Client: What chemical problem does this site on Methanobacteriales cytidylate kinase pose?

Consultant: A binder has to cover nonpolar side chains on helices and strands while satisfying backbone hydrogen-bonding groups and accommodating the charges around them.

Client: The target sequence is: MIITIGGLAGTGTTTVARILSERMGIPCVSAGDVFRQMAAERELDILEFSRIAEENPEIDIEIDRRQARLADEHEDLILEGRLSAHFARADLKVLLIAPFDVRAQRISVRESKDIETVREEIRIRERSEAQRYREIHGIDVDDLEVYDIVINTNRFDAEAS

The starting minibinder is: MTEEEKFTEKVKKVLMKILLILFLEDLASFETIEVFFYYYKALKGRLPQILKEVRKEYEKIMQ

Predicted complex (target, then binder):
Amino acid sequence: MIITIGGLAGTGTTTVARILSERMGIPCVSAGDVFRQMAAERELDILEFSRIAEENPEIDIEIDRRQARLADEHEDLILEGRLSAHFARADLKVLLIAPFDVRAQRISVRESKDIETVREEIRIRERSEAQRYREIHGIDVDDLEVYDIVINTNRFDAEAS
Amino acid sequence: MTEEEKFTEKVKKVLMKILLILFLEDLASFETIEVFFYYYKALKGRLPQILKEVRKEYEKIMQ
């Protein structure tokens, strides 16, 4: 069973993928894991490799190719990443969604940042990323047809009880 | 069962496990959960039953 978990920041993809991996006994590899592995192969720290990746779109393409190869090479795997569903074969391609305000609040708590600052940062980043995905990969991030299942991870007032 | 039916049941079981985990970890709620099937149309008409089965298992665990 090959499963991809994708979603925008604040939808819970990393948390969900890790918890699913633990409870189901299926290994998990994130796009971040691949990125860190690539940095280690080059004997670079993450900050230096990030600077290189910003100037070299081939790095992003290689991350996607590596995730696709991992999906082909495993019987059971969870891939976590925003673009994993577009490049990897999978038996189940999952998108997590949540309302903008929920995502902003989660990020605000996680990063210890003012909520209004987080809202502005999210709007800018997501617009820039959507443009880049279209230009580099020909991917429309608003087209949900690549996914088998879309799950809203919004938790209604459960924390208040 | 055909191979397609076996695969559909495997996907259903995986989905129910995913939903149960999301509810047990408070990452989703029964009141606000939205699930859409694009590929597995055979499951789409069964979503209320699937959620009902997941709720039964959730309540059993939370007793």

Consultant: All structures here are predicted, and every verdict on binding is computed from them rather than measured.

Client: What does the binder substitution p.Glu34Trp do?

Consultant: Glu34, in the binder's strand, pairs its backbone with that of target Asn152. Tryptophan is predicted to impair binding severely, and no reliable complex emerges. A backbone bond needs no particular side chain, so that contact does not explain the loss.

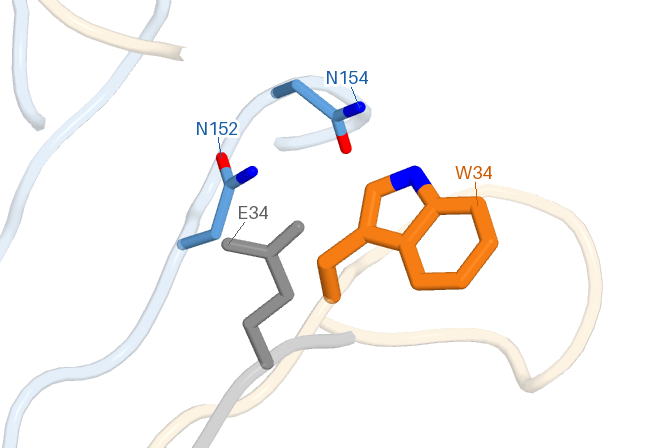
The p.Glu34Trp site near target Asn152 and Asn154, with the old side chain gray, the new one orange and target residues blue. These views use one predicted model apiece and draw its polar contacts as dashes; some don't hold up in repeat predictions, and the text doesn't count them.

Client: And p.Tyr38Arg?

Consultant: Tyr38, in the loop after the strand, rests against target Val150. This variant is expected to reduce affinity greatly. Its placement is uncertain, but a charged group may suit that nonpolar neighbor poorly.

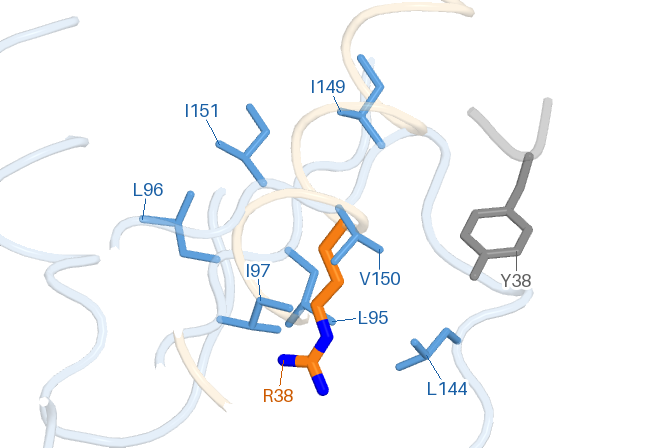
The p.Tyr38Arg variant overlaid on the parent's pose, near target Leu144, Ile149 and Val150.

Client: What about p.Thr32Tyr?

Consultant: Binder loop residue Thr32 only grazes target Asn152 and Asn154. Tyrosine is predicted to impair binding sharply, leaving no dependable pose. Perhaps the loop cannot accommodate a large ring.

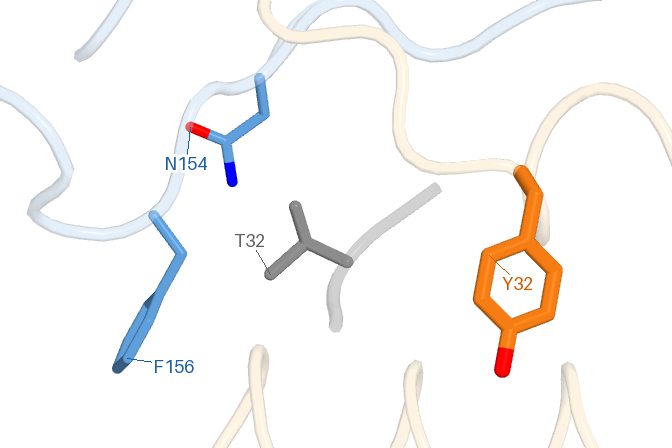
The p.Thr32Tyr variant overlaid on the parent's pose, near target Asn154 and Phe156.

Client: How does p.Tyr38Leu fare?

Consultant: It also removes the ring lying against target Val150, and is expected to reduce affinity greatly. The model cannot settle on a complex. With both arginine and leucine disfavored, tyrosine's shape or hydroxyl may matter beyond simple hydrophobicity.

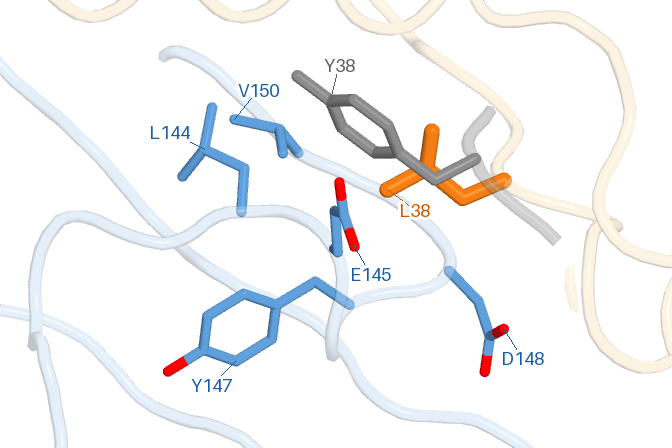
The p.Tyr38Leu site with target Leu144, Tyr147, Asp148 and Val150.

Client: What happens with p.Asp26Trp?

Consultant: Asp26, in the loop after the binder's first helix, lies against target Arg155. Predicted binding is badly impaired, with no trustworthy pose. Either added bulk or lost charge could be responsible.

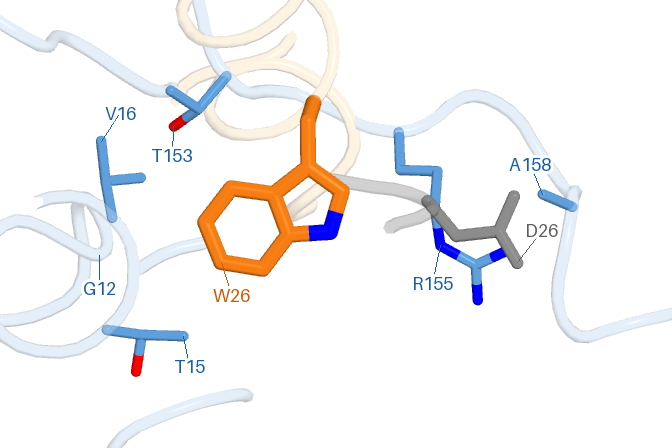
The p.Asp26Trp variant overlaid on the parent's pose, near target Thr15, Val16 and Arg155.

Client: And p.Ser29Ile?

Consultant: Ser29, in the same loop, just brushes target Arg155. A large reduction in affinity is expected, and the binder's position becomes unclear. A branched, nonpolar side chain may disturb the loop. The starting design remains the parent.

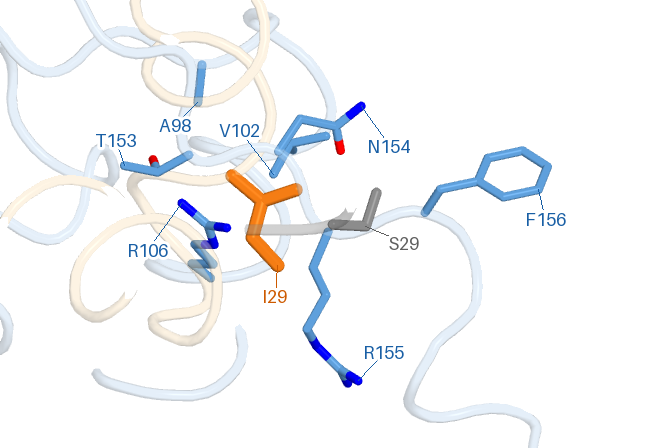
The p.Ser29Ile variant overlaid on the parent's pose, near target Arg106, Asn154 and Arg155.

Client: What does p.Phe23Met do?

Consultant: Phe23, in the binder's first helix, has no consistent contact with the target. Methionine is predicted to improve binding greatly, and this variant becomes the parent. Met23 makes no lasting contact either. Elsewhere, binder Val14 gains target Ile3 and Met24, and binder Lys17 gains target Leu20. Binder Lys10 leaves target Met1, and binder Glu25 loses its salt bridge to target Arg23. The benefit is probably indirect, with a flexible side chain perhaps letting the helix settle differently.

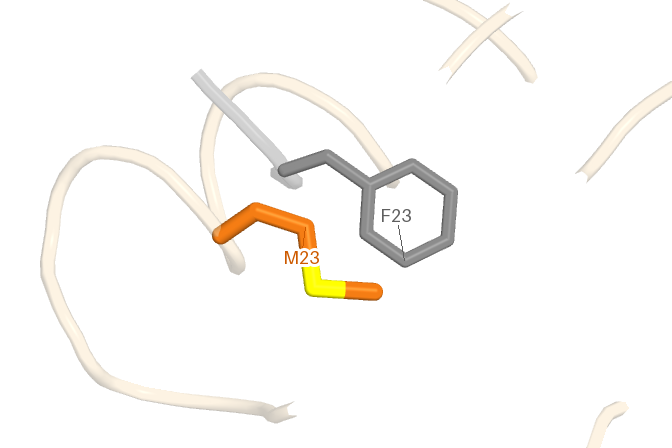
The p.Phe23Met site, with no target residue close enough to draw.

Client: How about p.Glu31Asn?

Consultant: Binder loop residue Glu31 has no regular partner on the target. Asparagine is expected to reduce affinity sharply. It finds no partner either, but the pose shifts: binder Lys10, Leu15 and Ile18 gain target Met1, Leu92 and Ile3, respectively. Binder Val11 and Val14 lose target Leu92, and Val14 also loses target Met24. The loop may help position the helix.

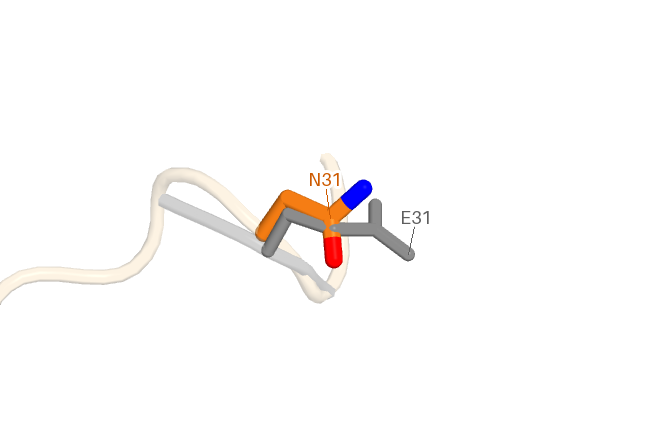
The p.Glu31Asn site, with the parent overlaid on the new pose and no target residue close enough to draw.

Client: And p.Leu22Val?

Consultant: Leu22, on the binder's first helix, nestles against target Val16 and Thr153. Valine is predicted to impair binding severely, and no convincing complex forms. It probably lacks the reach, and its beta branching is also less suited to a helix.

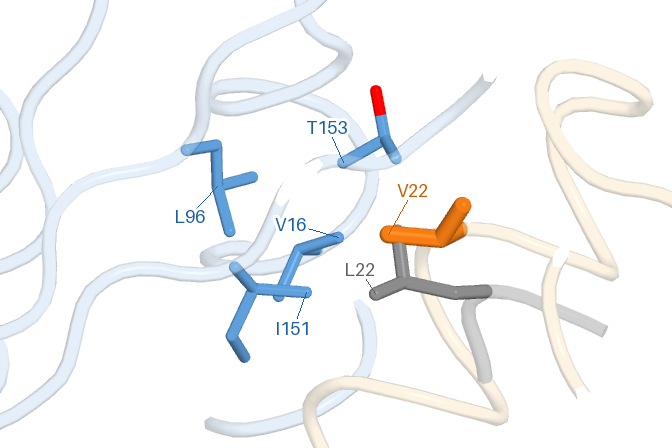
The p.Leu22Val variant overlaid on the parent's pose, near target Val16, Leu96, Ile151 and Thr153.

Client: What of p.Val14Met?

Consultant: Val14, on that helix, sits among target Met1, Ile3, Met24 and Leu92. Expected affinity is greatly reduced. Methionine keeps those neighbors, but binder Tyr40 loses its hydrogen bond to the backbone of target Asp91. A longer side chain may crowd an already filled space.

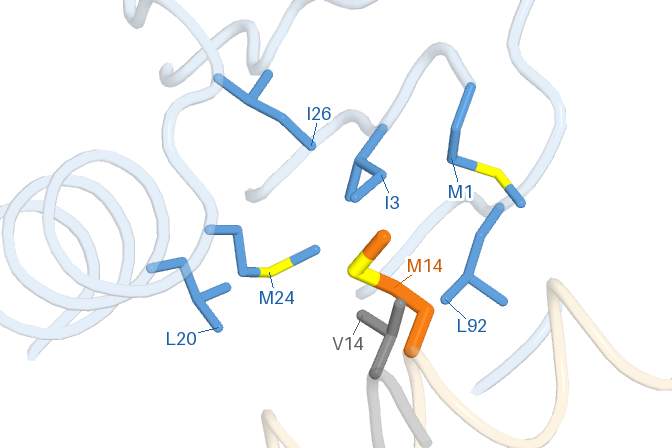
The p.Val14Met site among target Met1, Ile3, Met24 and Leu92.

Client: How does p.Phe7Met fare?

Consultant: Phe7, early in the same helix, touches target Met1 and Asp91. The substitution is predicted to improve binding and joins Met23 in the parent. Met7 keeps only the Asp91 contact. Binder Tyr40 gains target Leu92, while binder Tyr39 loses target Tyr147 and a hydrogen bond to the backbone of target Glu145. That mixed exchange does not clearly explain the gain.

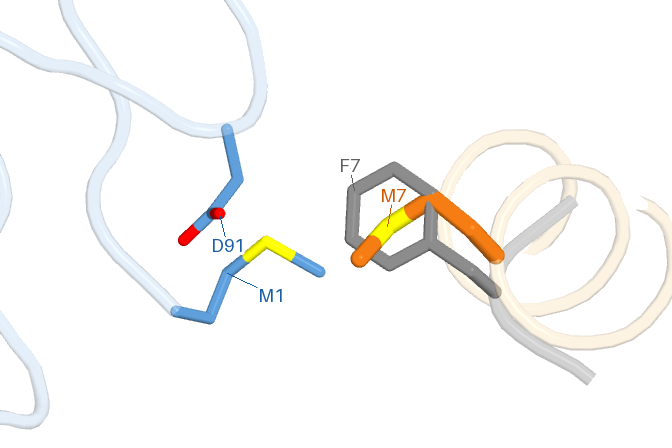
The p.Phe7Met site beside target Met1 and Asp91.

Client: And p.Ala28Ser?

Consultant: Binder loop residue Ala28 touches target Thr153, and its backbone hydrogen-bonds to target Arg155. Serine is expected to reduce affinity greatly, with no reliable placement. Its hydroxyl may be costly to bury or may redirect the loop.

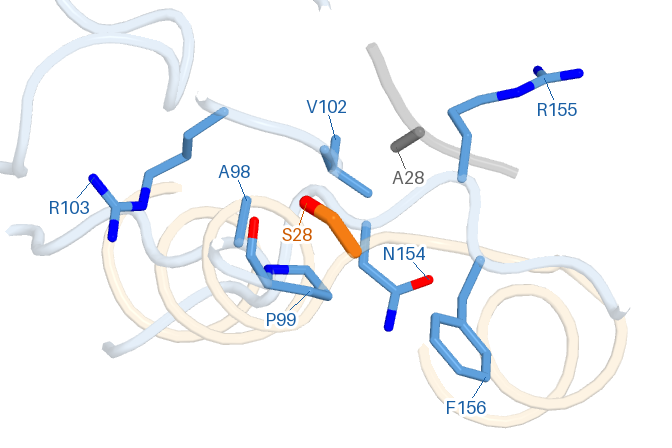
The p.Ala28Ser variant overlaid on the parent's pose, near target Val102, Asn154 and Arg155.

Client: What happens with p.Lys17Glu?

Consultant: Lys17, on the binder's first helix, lies across target Leu20 and Met24. Reversing its charge is expected to enhance affinity, so this substitution is carried forward too. Glu17 keeps Leu20, gives up Met24 and forms a salt bridge with target Arg23. Binder Leu15 also gains target Ile149, and binder Tyr38 gains target Asp148. Replacing a like charge near arginine with an opposite one is the likely benefit.

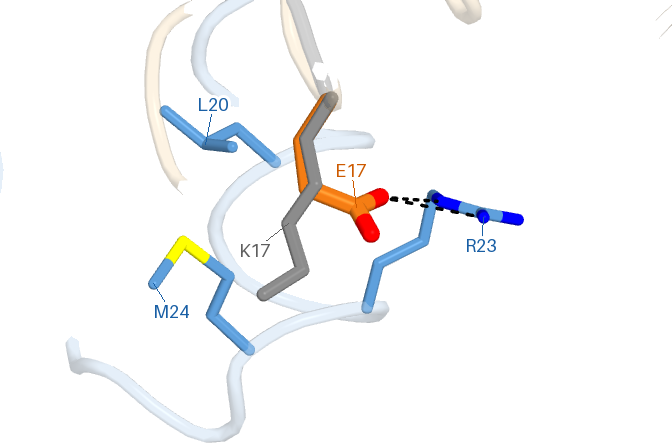
The p.Lys17Glu site with target Leu20, Arg23 and Met24.

Client: What about p.Ala28Tyr?

Consultant: In this parent, Ala28 rests on target Thr153. Tyrosine is predicted to impair binding strongly. The Thr153 contact persists, so the contacts offer no explanation. Taken with serine, the result suggests this loop position prefers something both small and nonpolar.

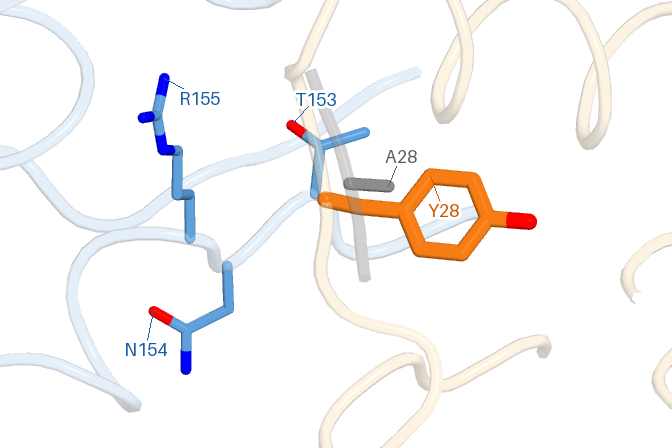
The p.Ala28Tyr site with target Thr153, Asn154 and Arg155.

Client: And p.Phe36Arg?

Consultant: Phe36, in the binder's strand, shares a backbone hydrogen bond with target Val150. Predicted binding is essentially unchanged, and the parent stays. Arg36 keeps the bond, although binder Tyr38 loses its packing against target Asp148. This position seems to work mainly through its backbone.

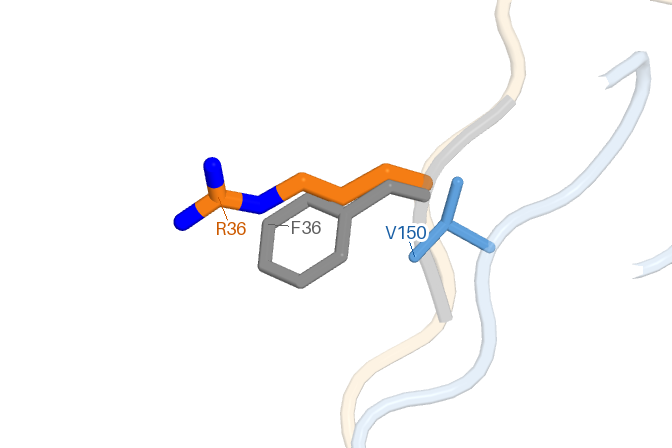
The p.Phe36Arg site beside target Val150.

Client: What does p.Asp26Gly do?

Consultant: In this parent, Asp26 forms a salt bridge with target Arg155. Affinity is expected to stay about level, and glycine is not adopted. Gly26 only skims target Arg155 and Asp157. The bridge appears dispensable, which points to bulk as tryptophan's problem, though that variant has a different parent.

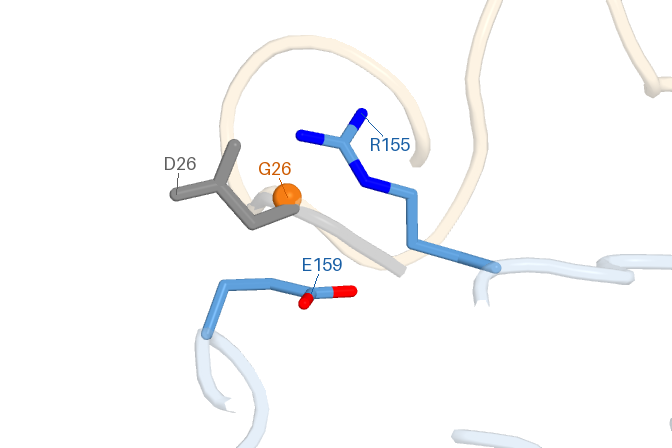
The p.Asp26Gly site with target Arg155 and Glu159.

Client: Which design comes out best overall?

Consultant: The p.Phe7Met/p.Lys17Glu/p.Phe23Met combination, which is predicted to improve binding greatly over the start. Its sequence is: MTEEEKMTEKVKKVLMEILLILMLEDLASFETIEVFFYYYKALKGRLPQILKEVRKEYEKIMQ

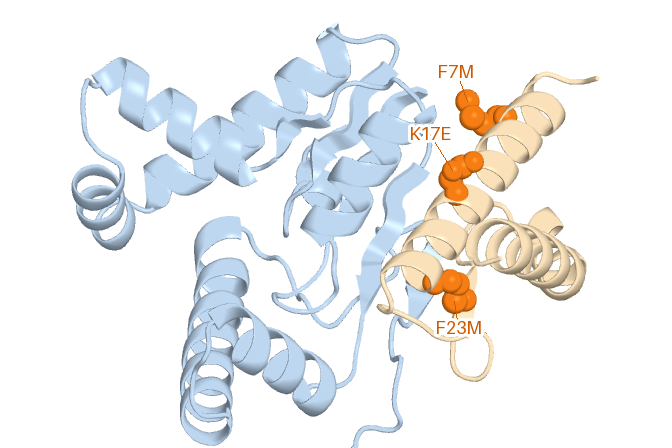
The whole final complex, with the target pale blue, the binder pale orange and the side chains changed by p.Phe7Met/p.Lys17Glu/p.Phe23Met as orange spheres.

Client: So what does this target want from a binder?

Consultant: The predictions favor a nonpolar helix face beside a paired strand. Binder Val14, Ile18, Ile21 and Leu22 cover the patch around target Ile3, Val16, Leu20 and Met24. Size appears important, with valine preferred to methionine at 14 and leucine to valine at 22. Glutamate is favored at binder position 17, opposite target Arg23. Methionine is preferred to phenylalanine at binder positions 7 and 23, even though 23 lacks a direct contact.

Binder Glu34, Phe36, Tyr38 and Tyr39 pair their backbones with target Asn152, Val150 and Asp148. Position 36 tolerates arginine, whereas 38 favors tyrosine, which spreads across target Leu144, Tyr147 and Val150.

On the binder, the predictions argue against tryptophan at 34, arginine or leucine at 38, and bulky residues at loop positions 26, 29 and 32. They favor keeping Ala28 and Glu31, probably because the loop's shape helps helix and strand meet the target together.